Side-chain edits to a minibinder against cytochrome c

The target is cytochrome c from Alcanivoracaceae.

Target sequence: MKKVSLLIPVLAAGLLSACGKGPNEAAEYRESVFKATAWHFGTLGAMAKGEQPFDQAVFEEKAGIVADLSRLPWEGFTDAGSADGSHAKPAIWENRADFEGKAQDFQDAAAELAEMAGGADQQALFAQVGKVGETCRACHTEYRER

Starting binder sequence: SEEERDRIARFLRENGTVDAFVKFKIDDVYEEGDMSDDEADDAYDLVVRAFDENEDPADALEVLIEELRDRGYDALAEIVEDLLRHLRR

A model of the two together, with the target as the first chain:
């Protein structure tokens, strides 16, 4: 009987921990970061494809933003319950080491692009934009629905 | 427009990024639901092989188009055929 009152705080903490049914907040966070990333990376991709004129200052700015954003979404991959109602596949939590390796590949490619952005020639810059895109696809084909 | 596509084709040839452009288009077709995961992976490998085996981008695209059509990847093949038309100007 008196343990019921002690369990109420534990149940509240357990609900906040979201065993198998995490709050939408973690999924909303990582999805928002990915949308912001796609927005800025889209500008880099458009320049690399010739769909938009190359602008050195804009390229440097967007490369820096993408590199900064590339570090952010991973804390939103809390437990498997956070996959419910999101585009994340449960396979992330079944193959966590592989997922984290692909996440690191993306972060490394984005960081290298940002480092190159001020000094490399356009052909090298555009090749690196392509490599960043490849890391995005590699993760998406395994771990994203749709 | 046709003029914009001509400008893009020249840009890609000058920068040596025709293969990267096609890879981006595979991603677009996949995201639109017109290719499965396995089909997109196969198309990616076809691009890599075509450009490894052919130094001239137009020659690589000719080979790629035939392979895409053989596999039924018609949406991507149309995109690549349009690019080839503009590269030849």
């Amino acid at each position: 009987m008196k343990k019921v009152s002690l369990l109420i705080p534990v149940l509240a903490a357990g609900l906040l921990s979201a065993c198998g049914k995490g709050p939408n907040e973690a999924a909303e966070y990582r999805e928002s970061v990915f949308k912001a990333t796609a927005w800025h990376f889209g500008t880099l991709g458009a320049m690399a494809k010739g769909e938009q004129p190359f602008d050195q200052a804009v390229f440097e700015e967007k490369a820096g933003i993408v590199a900064d954003l590339s570090r952010l979404p991973w804390e939103g991959f809390t437990d498997a319950g956070s996959a419910d109602g999101s585009h994340a596949k449960p396979a992330i939590w079944e193959n966590r080491a592989d997922f984290e390796g692909k996440a690191q590949d993306f972060q490394d490619a984005a960081a290298e692009l940002a480092e190159m952005a001020g000094g490399a020639d356009q052909q090298a810059l555009f090749a690196q934009v392509g490599k960043v895109g490849e890391t995005c696809r590699a993760c998406h084909t395994e771990y994203r629905e749709r | 427009s046709e003029e914009e596509r001509d400008r893009i084709a020249r840009f890609l040839r000058e920068n040596g990024t025709v293969d990267a452009f096609v890879k981006f288009k595979i991603d677009d077709v996949y995201e639109e639901g017109d290719m499965s995961d396995d089909e997109a992976d196969d198309a990616y490998d076809l691009v890599v092989r075509a450009f490894d085996e052919n130094e001239d981008p137009a020659d690589a695209l000719e080979v790629l188009i035939e392979e895409l059509r053989d596999r039924g990847y018609d949406a991507l093949a149309e995109i690549v055929e349009d690019l080839l038309r503009h590269l030849r100007r």

All structures and binding outcomes here are computed rather than measured, so experiments might show something different.

The first design makes the edits Ile26Val/Met35Leu, in the binder's second helix and the loop after it, where neither old residue steadily touches the target. If tested, it is expected to come out ahead of the start, and it becomes the incumbent. Val26 makes no steady contact either, while the backbone of Leu35 hydrogen-bonds to target Arg146. A better-seated loop may help, but neither edit can be credited alone.

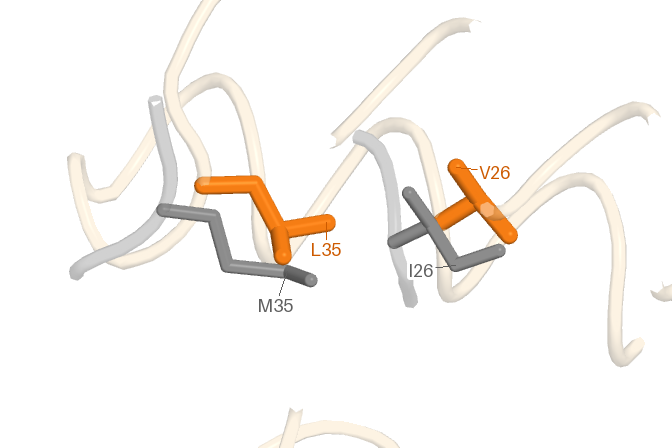
Binder edits Ile26Val and Met35Leu, with old side chains gray and new ones orange; target residues, blue in close-ups, are too distant to appear here. Dashes in these pictures mark polar contacts in a single prediction; the description keeps to bonds found in a majority of the models.

Ala20Ile enlarges a second-helix residue that only grazes target Phe126. Here predicted binding gets much better, and the edit is carried forward. Ile20 rests against target Phe126, Ala127 and Gly130, probably covering a nonpolar patch that alanine is too short to reach.

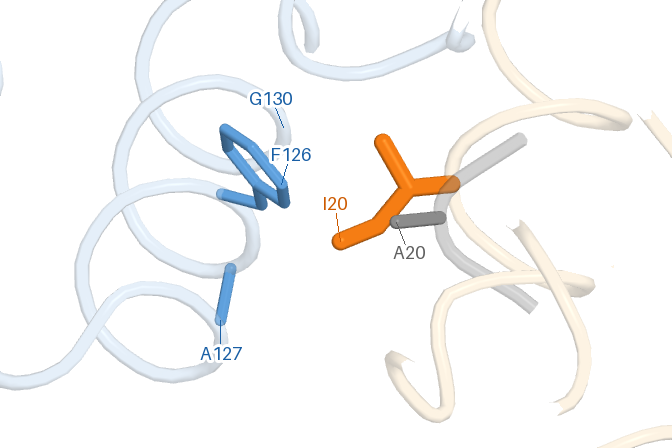
Ala20Ile with target Phe126, Ala127 and Gly130.

Phe24Lys/Asp41Leu changes two binder helices. Phe24 lies against target Phe41, Gly45, Lys49 and Val129, while Asp41, in the third helix, forms a salt bridge with target Arg137 and a hydrogen bond with target Thr141. Should the binder carry both edits, its affinity is predicted to fall sharply. No reliable bound arrangement emerges. Putting a charge into a largely nonpolar site is a plausible cause, though the effects cannot be separated.

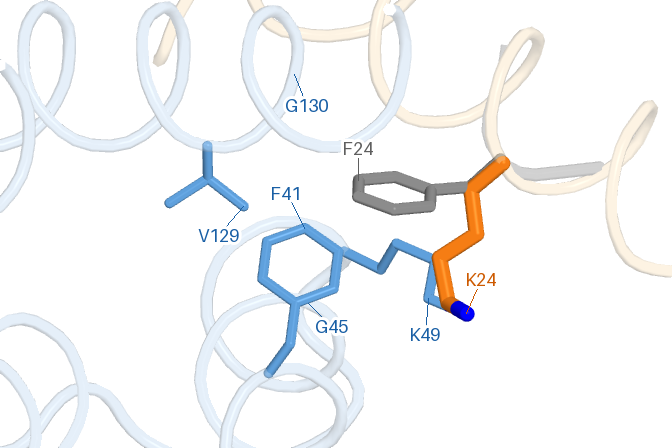
Phe24Lys laid onto the incumbent's pose, with target Phe41, Gly45, Lys49, Val129 and Gly130.

Asp41Asn removes the charge that pairs with target Arg137 while keeping the side chain's shape. The predicted outcome is a binder on par with the incumbent, which stays. Asn41 hydrogen-bonds to target Arg137 and Thr141, suggesting that polar fit matters more here than a full charge.

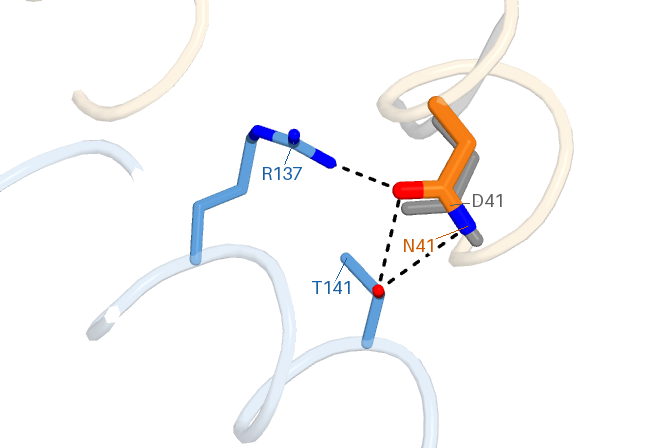
Asp41Asn with target Arg137 and Thr141.

Asn15Phe/Phe21Glu replaces a first-helix asparagine that touches target Gln122, Gln123 and Phe126, and a second-helix ring lying against target Lys49. In a test, this design would be expected to finish far behind the incumbent. It cannot be placed on the target with confidence, so contacts offer no explanation. Either the lost amide or the lost ring could be responsible.

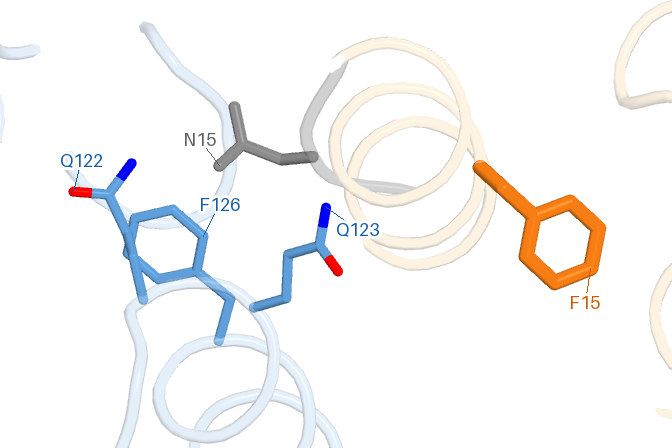
Asn15Phe laid onto the incumbent's pose, with target Gln122, Gln123 and Phe126.

In Ile8Thr/Asp37Gln, the old first-helix isoleucine only brushes target Lys49, Gly50 and Glu51, while the third-helix aspartate pairs with target Lys89 and touches Thr141. With these edits, modelled binding gets worse. Gln37 hydrogen-bonds to target Lys89 and the backbone of His140 and Thr141, but binder Ile20 loses target Phe126 and Ala127. The new bonds may not repay the lost salt bridge and packing.

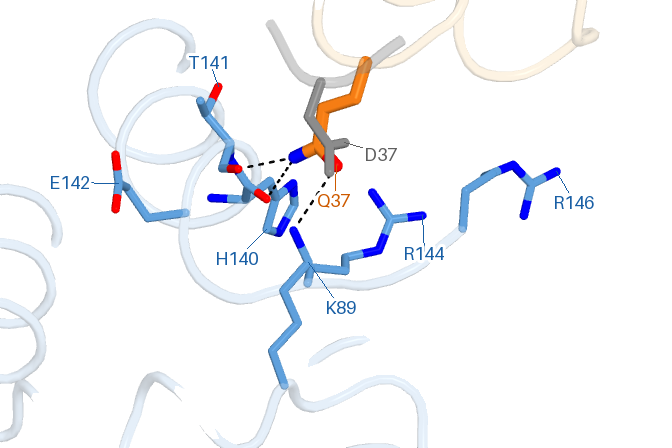
Asp37Gln with target Lys89, His140, Thr141, Glu142, Arg144 and Arg146.

Leu12Asp puts an acid in the first helix, where leucine leans on target Lys49. Should the binder carry it, its computed affinity drops steeply. Asp12 finds no steady partner, and binder Asn15 loses its contacts with target Gln122 and Phe126, although binder Asp28 gains a salt bridge to target Lys49. A carboxylate may be costly in surroundings that accommodate leucine, even with a lysine nearby.

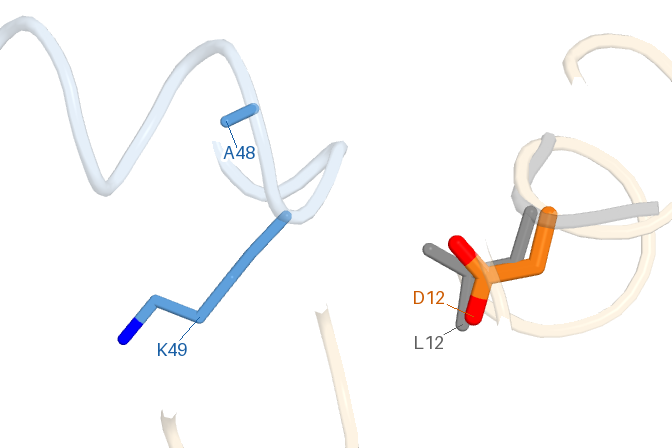
Leu12Asp with target Ala48 and Lys49.

Arg7Met/Glu14Phe also alters the first helix, where Arg7 hydrogen-bonds to the backbone of target Gly50 and Glu14 uses its own backbone to bond to target Gln123. The prediction is a much looser binder than the incumbent. Neither new residue holds a target contact, and binder Thr17 and Ile20 both come away from target Phe126. Disturbed packing there may explain the loss.

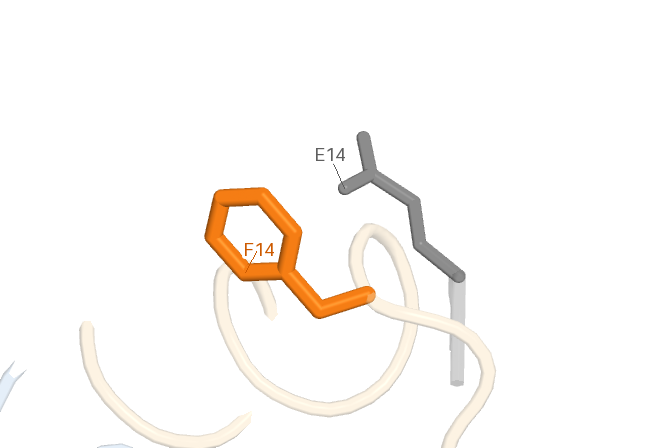
Glu14Phe, with no target residue near enough to draw.

Asp41Tyr puts a large ring in place of the aspartate that engages target Arg137 and Thr141. If tested, it is expected to trail the incumbent. Tyr41 keeps neither partner. Set beside the tolerated asparagine, this suggests that the site suits a short polar side chain.

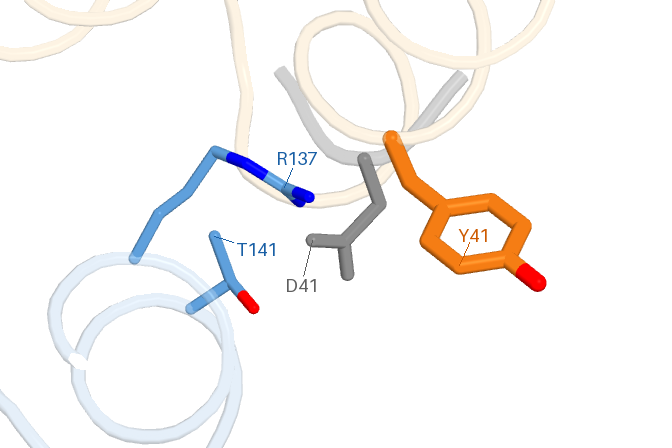
Asp41Tyr with target Arg137 and Thr141.

Leu12Gly removes the leucine side chain that meets target Lys49. For this edit, predicted binding stays about where it was, and the incumbent is kept. Gly12 has no steady contact, and binder Asn15 loses the same partners as with Leu12Asp. Those shared losses therefore seem affordable, which points to the aspartate itself as the earlier problem.

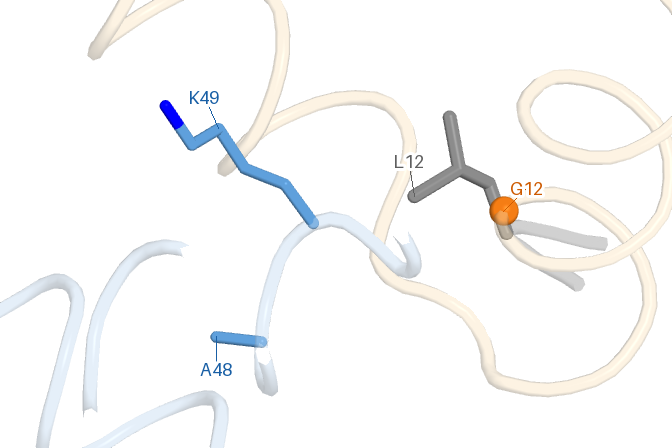
Leu12Gly with target Ala48 and Lys49.

Phe11Val shrinks a first-helix residue that spans target Lys49, Gly50 and Phe126. With valine there, affinity is predicted to fall. Val11 only just reaches target Gly50, and binder Phe24 loses target Gly45. Valine is nonpolar too, so what it lacks is probably the ring's reach.

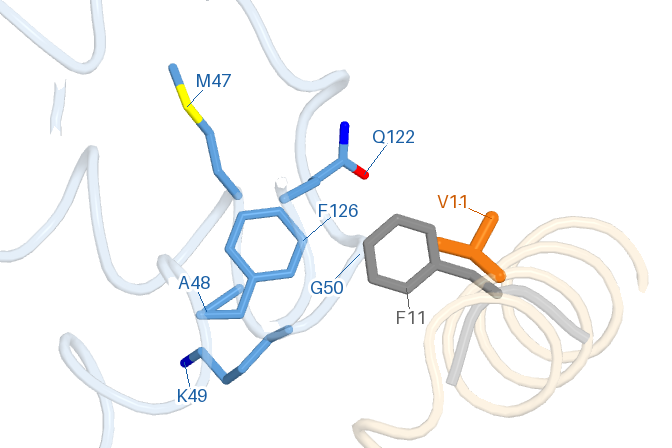
Phe11Val with target Met47, Ala48, Lys49, Gly50, Gln122 and Phe126.

Ile20Val/Asp27Asn trims the isoleucine on target Phe126, Ala127 and Gly130 and neutralizes a second-helix aspartate that skims target Arg137. The computed outcome is a tighter binder, and this design becomes the incumbent. Val20 keeps only target Phe126, and Asn27 still just skims Arg137. Elsewhere, binder Thr17 gains target Gln123 and binder Asp28 pairs with target Lys49, though binder Lys25 also nears that like charge. Valine seems large enough for Phe126, but the contacts do not settle which edit helps.

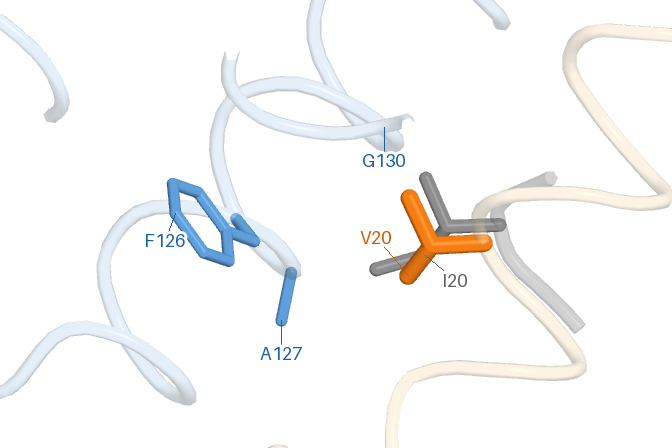
Ile20Val with target Phe126, Ala127 and Gly130.

Thr17Gln/Tyr30Asn changes both ends of the second helix. Thr17 sits against target Gln123 and Phe126, while Tyr30 lies on target Thr141 and Arg146 and bonds to the latter through its backbone. If tested, this pair is expected to land well behind the incumbent. Gln17 touches target Ala127 instead, and Asn30 hydrogen-bonds to target Arg146 without the ring's packing. Binder Asn15 and Val20 lose target Phe126, and binder Asp37 loses target Lys89, so the damage may lie at either end.

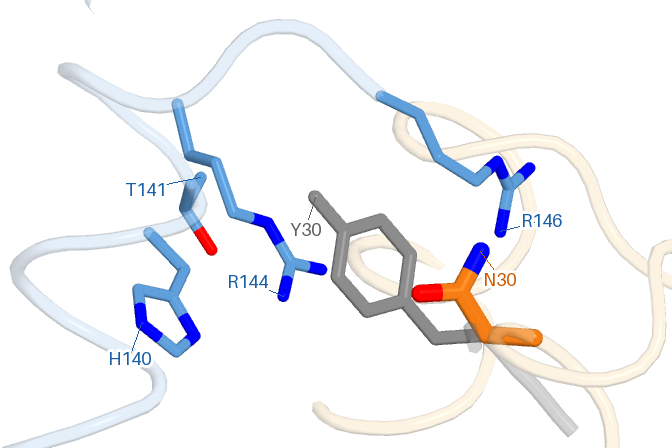
Tyr30Asn with target His140, Thr141, Arg144 and Arg146.

Tyr30His changes only the ring that lies on target Thr141 and Arg146. In this case, predicted binding gets worse. His30 hydrogen-bonds to target Arg146 but no longer packs against either residue. With no other contacts changing, tyrosine's broad surface appears to supply something a hydrogen bond cannot replace.

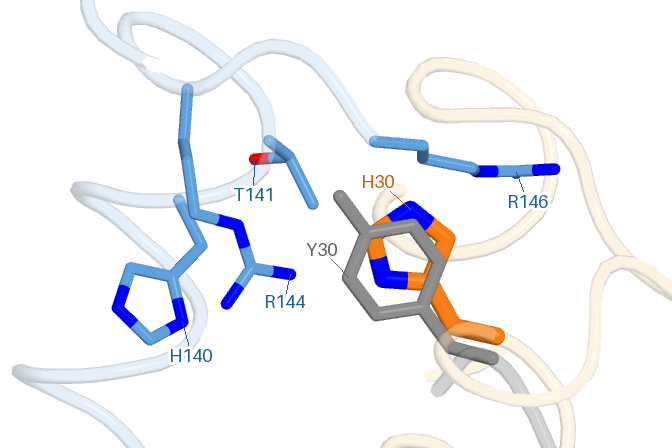
Tyr30His with target His140, Thr141, Arg144 and Arg146.

Phe11Arg/Val20Phe replaces two binder residues that meet target Phe126, with Phe11 also covering target Lys49 and Gly50. Should the binder carry both, its modelled affinity falls a long way. Arg11 bonds to the backbone of target Gly50 and touches Pro53, leaving Lys49 and Phe126, while Phe20 contacts target Phe126 and Ala127. Losing the ring at position 11 probably hurts, as with Phe11Val, but extra bulk at position 20 may contribute.

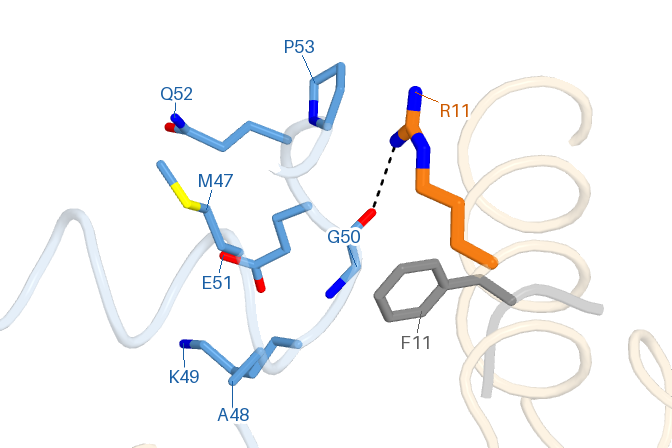
Phe11Arg with target Met47, Ala48, Lys49, Gly50, Glu51, Gln52 and Pro53.

Phe21Tyr adds a hydroxyl to a binder ring resting on target Lys49. The prediction puts it level with the incumbent, so phenylalanine stays. Tyr21 keeps the same contact, suggesting that the ring does the work, presumably against the lysine's hydrocarbon stem.

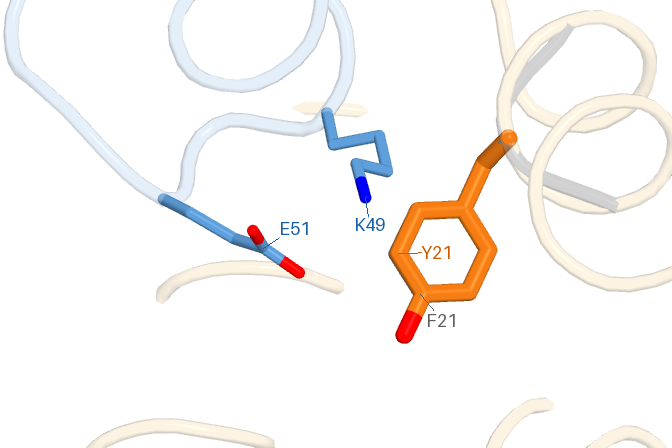
Phe21Tyr with target Lys49 and Glu51.

Phe21Glu/Leu35Gln replaces that ring on target Lys49, along with the loop leucine whose backbone bonds to target Arg146. If tested, the design is expected to fall far short of the incumbent. It yields no trustworthy bound structure. Both designs containing Phe21Glu behave this way, hinting that an acid cannot stand in for the ring, though the edit is never tried alone.

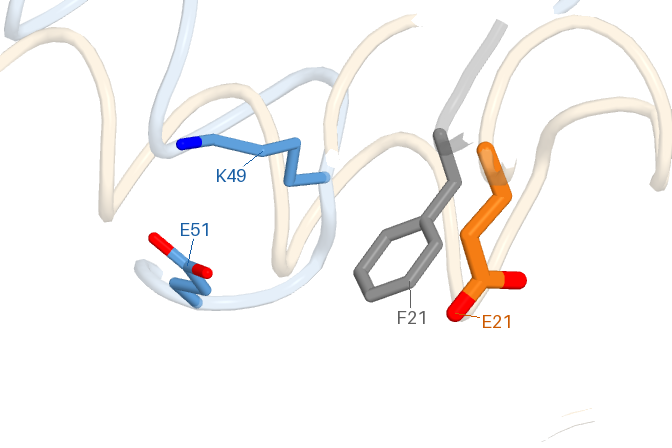
Phe21Glu laid onto the incumbent's pose, with target Lys49 and Glu51.

The best design overall is the incumbent established by Ile20Val/Asp27Asn. Relative to the start it carries Ala20Val/Ile26Val/Asp27Asn/Met35Leu, and it is predicted to bind far better, with a confidently modelled interface.

Final binder sequence: SEEERDRIARFLRENGTVDVFVKFKVNDVYEEGDLSDDEADDAYDLVVRAFDENEDPADALEVLIEELRDRGYDALAEIVEDLLRHLRR

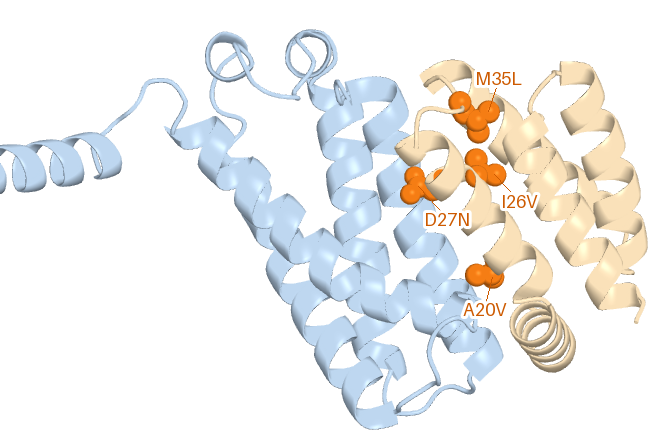
The whole final complex, with the target pale blue, the binder pale orange and side chains that differ from the start as orange spheres.

The predictions favor a binder that covers target Phe126 and the surface around Lys49 with nonpolar side chains. The clearest evidence supports a ring at binder position 11 and a branched residue at 20, either isoleucine or, alongside Asn27, valine. Binder Asn15 and Thr17 complete the packing around target Phe126. Position 21 accepts phenylalanine or tyrosine, and binder Phe24 looks central, although it is only changed as part of a pair.

At the other end of the interface, the predictions favor tyrosine at binder position 30, against target Thr141 and Arg146, and aspartate or asparagine at 41, facing target Arg137 and Thr141. The best design also has salt bridges from binder Lys25, Asp28, Glu31 and Asp37 to target Glu51, Lys49, Arg144 and Lys89, respectively. The changes to avoid are aspartate at binder position 12, smaller side chains at 11 or 30, a bulky ring at 41 and, less certainly, charges in place of the rings at 11, 21 or 24.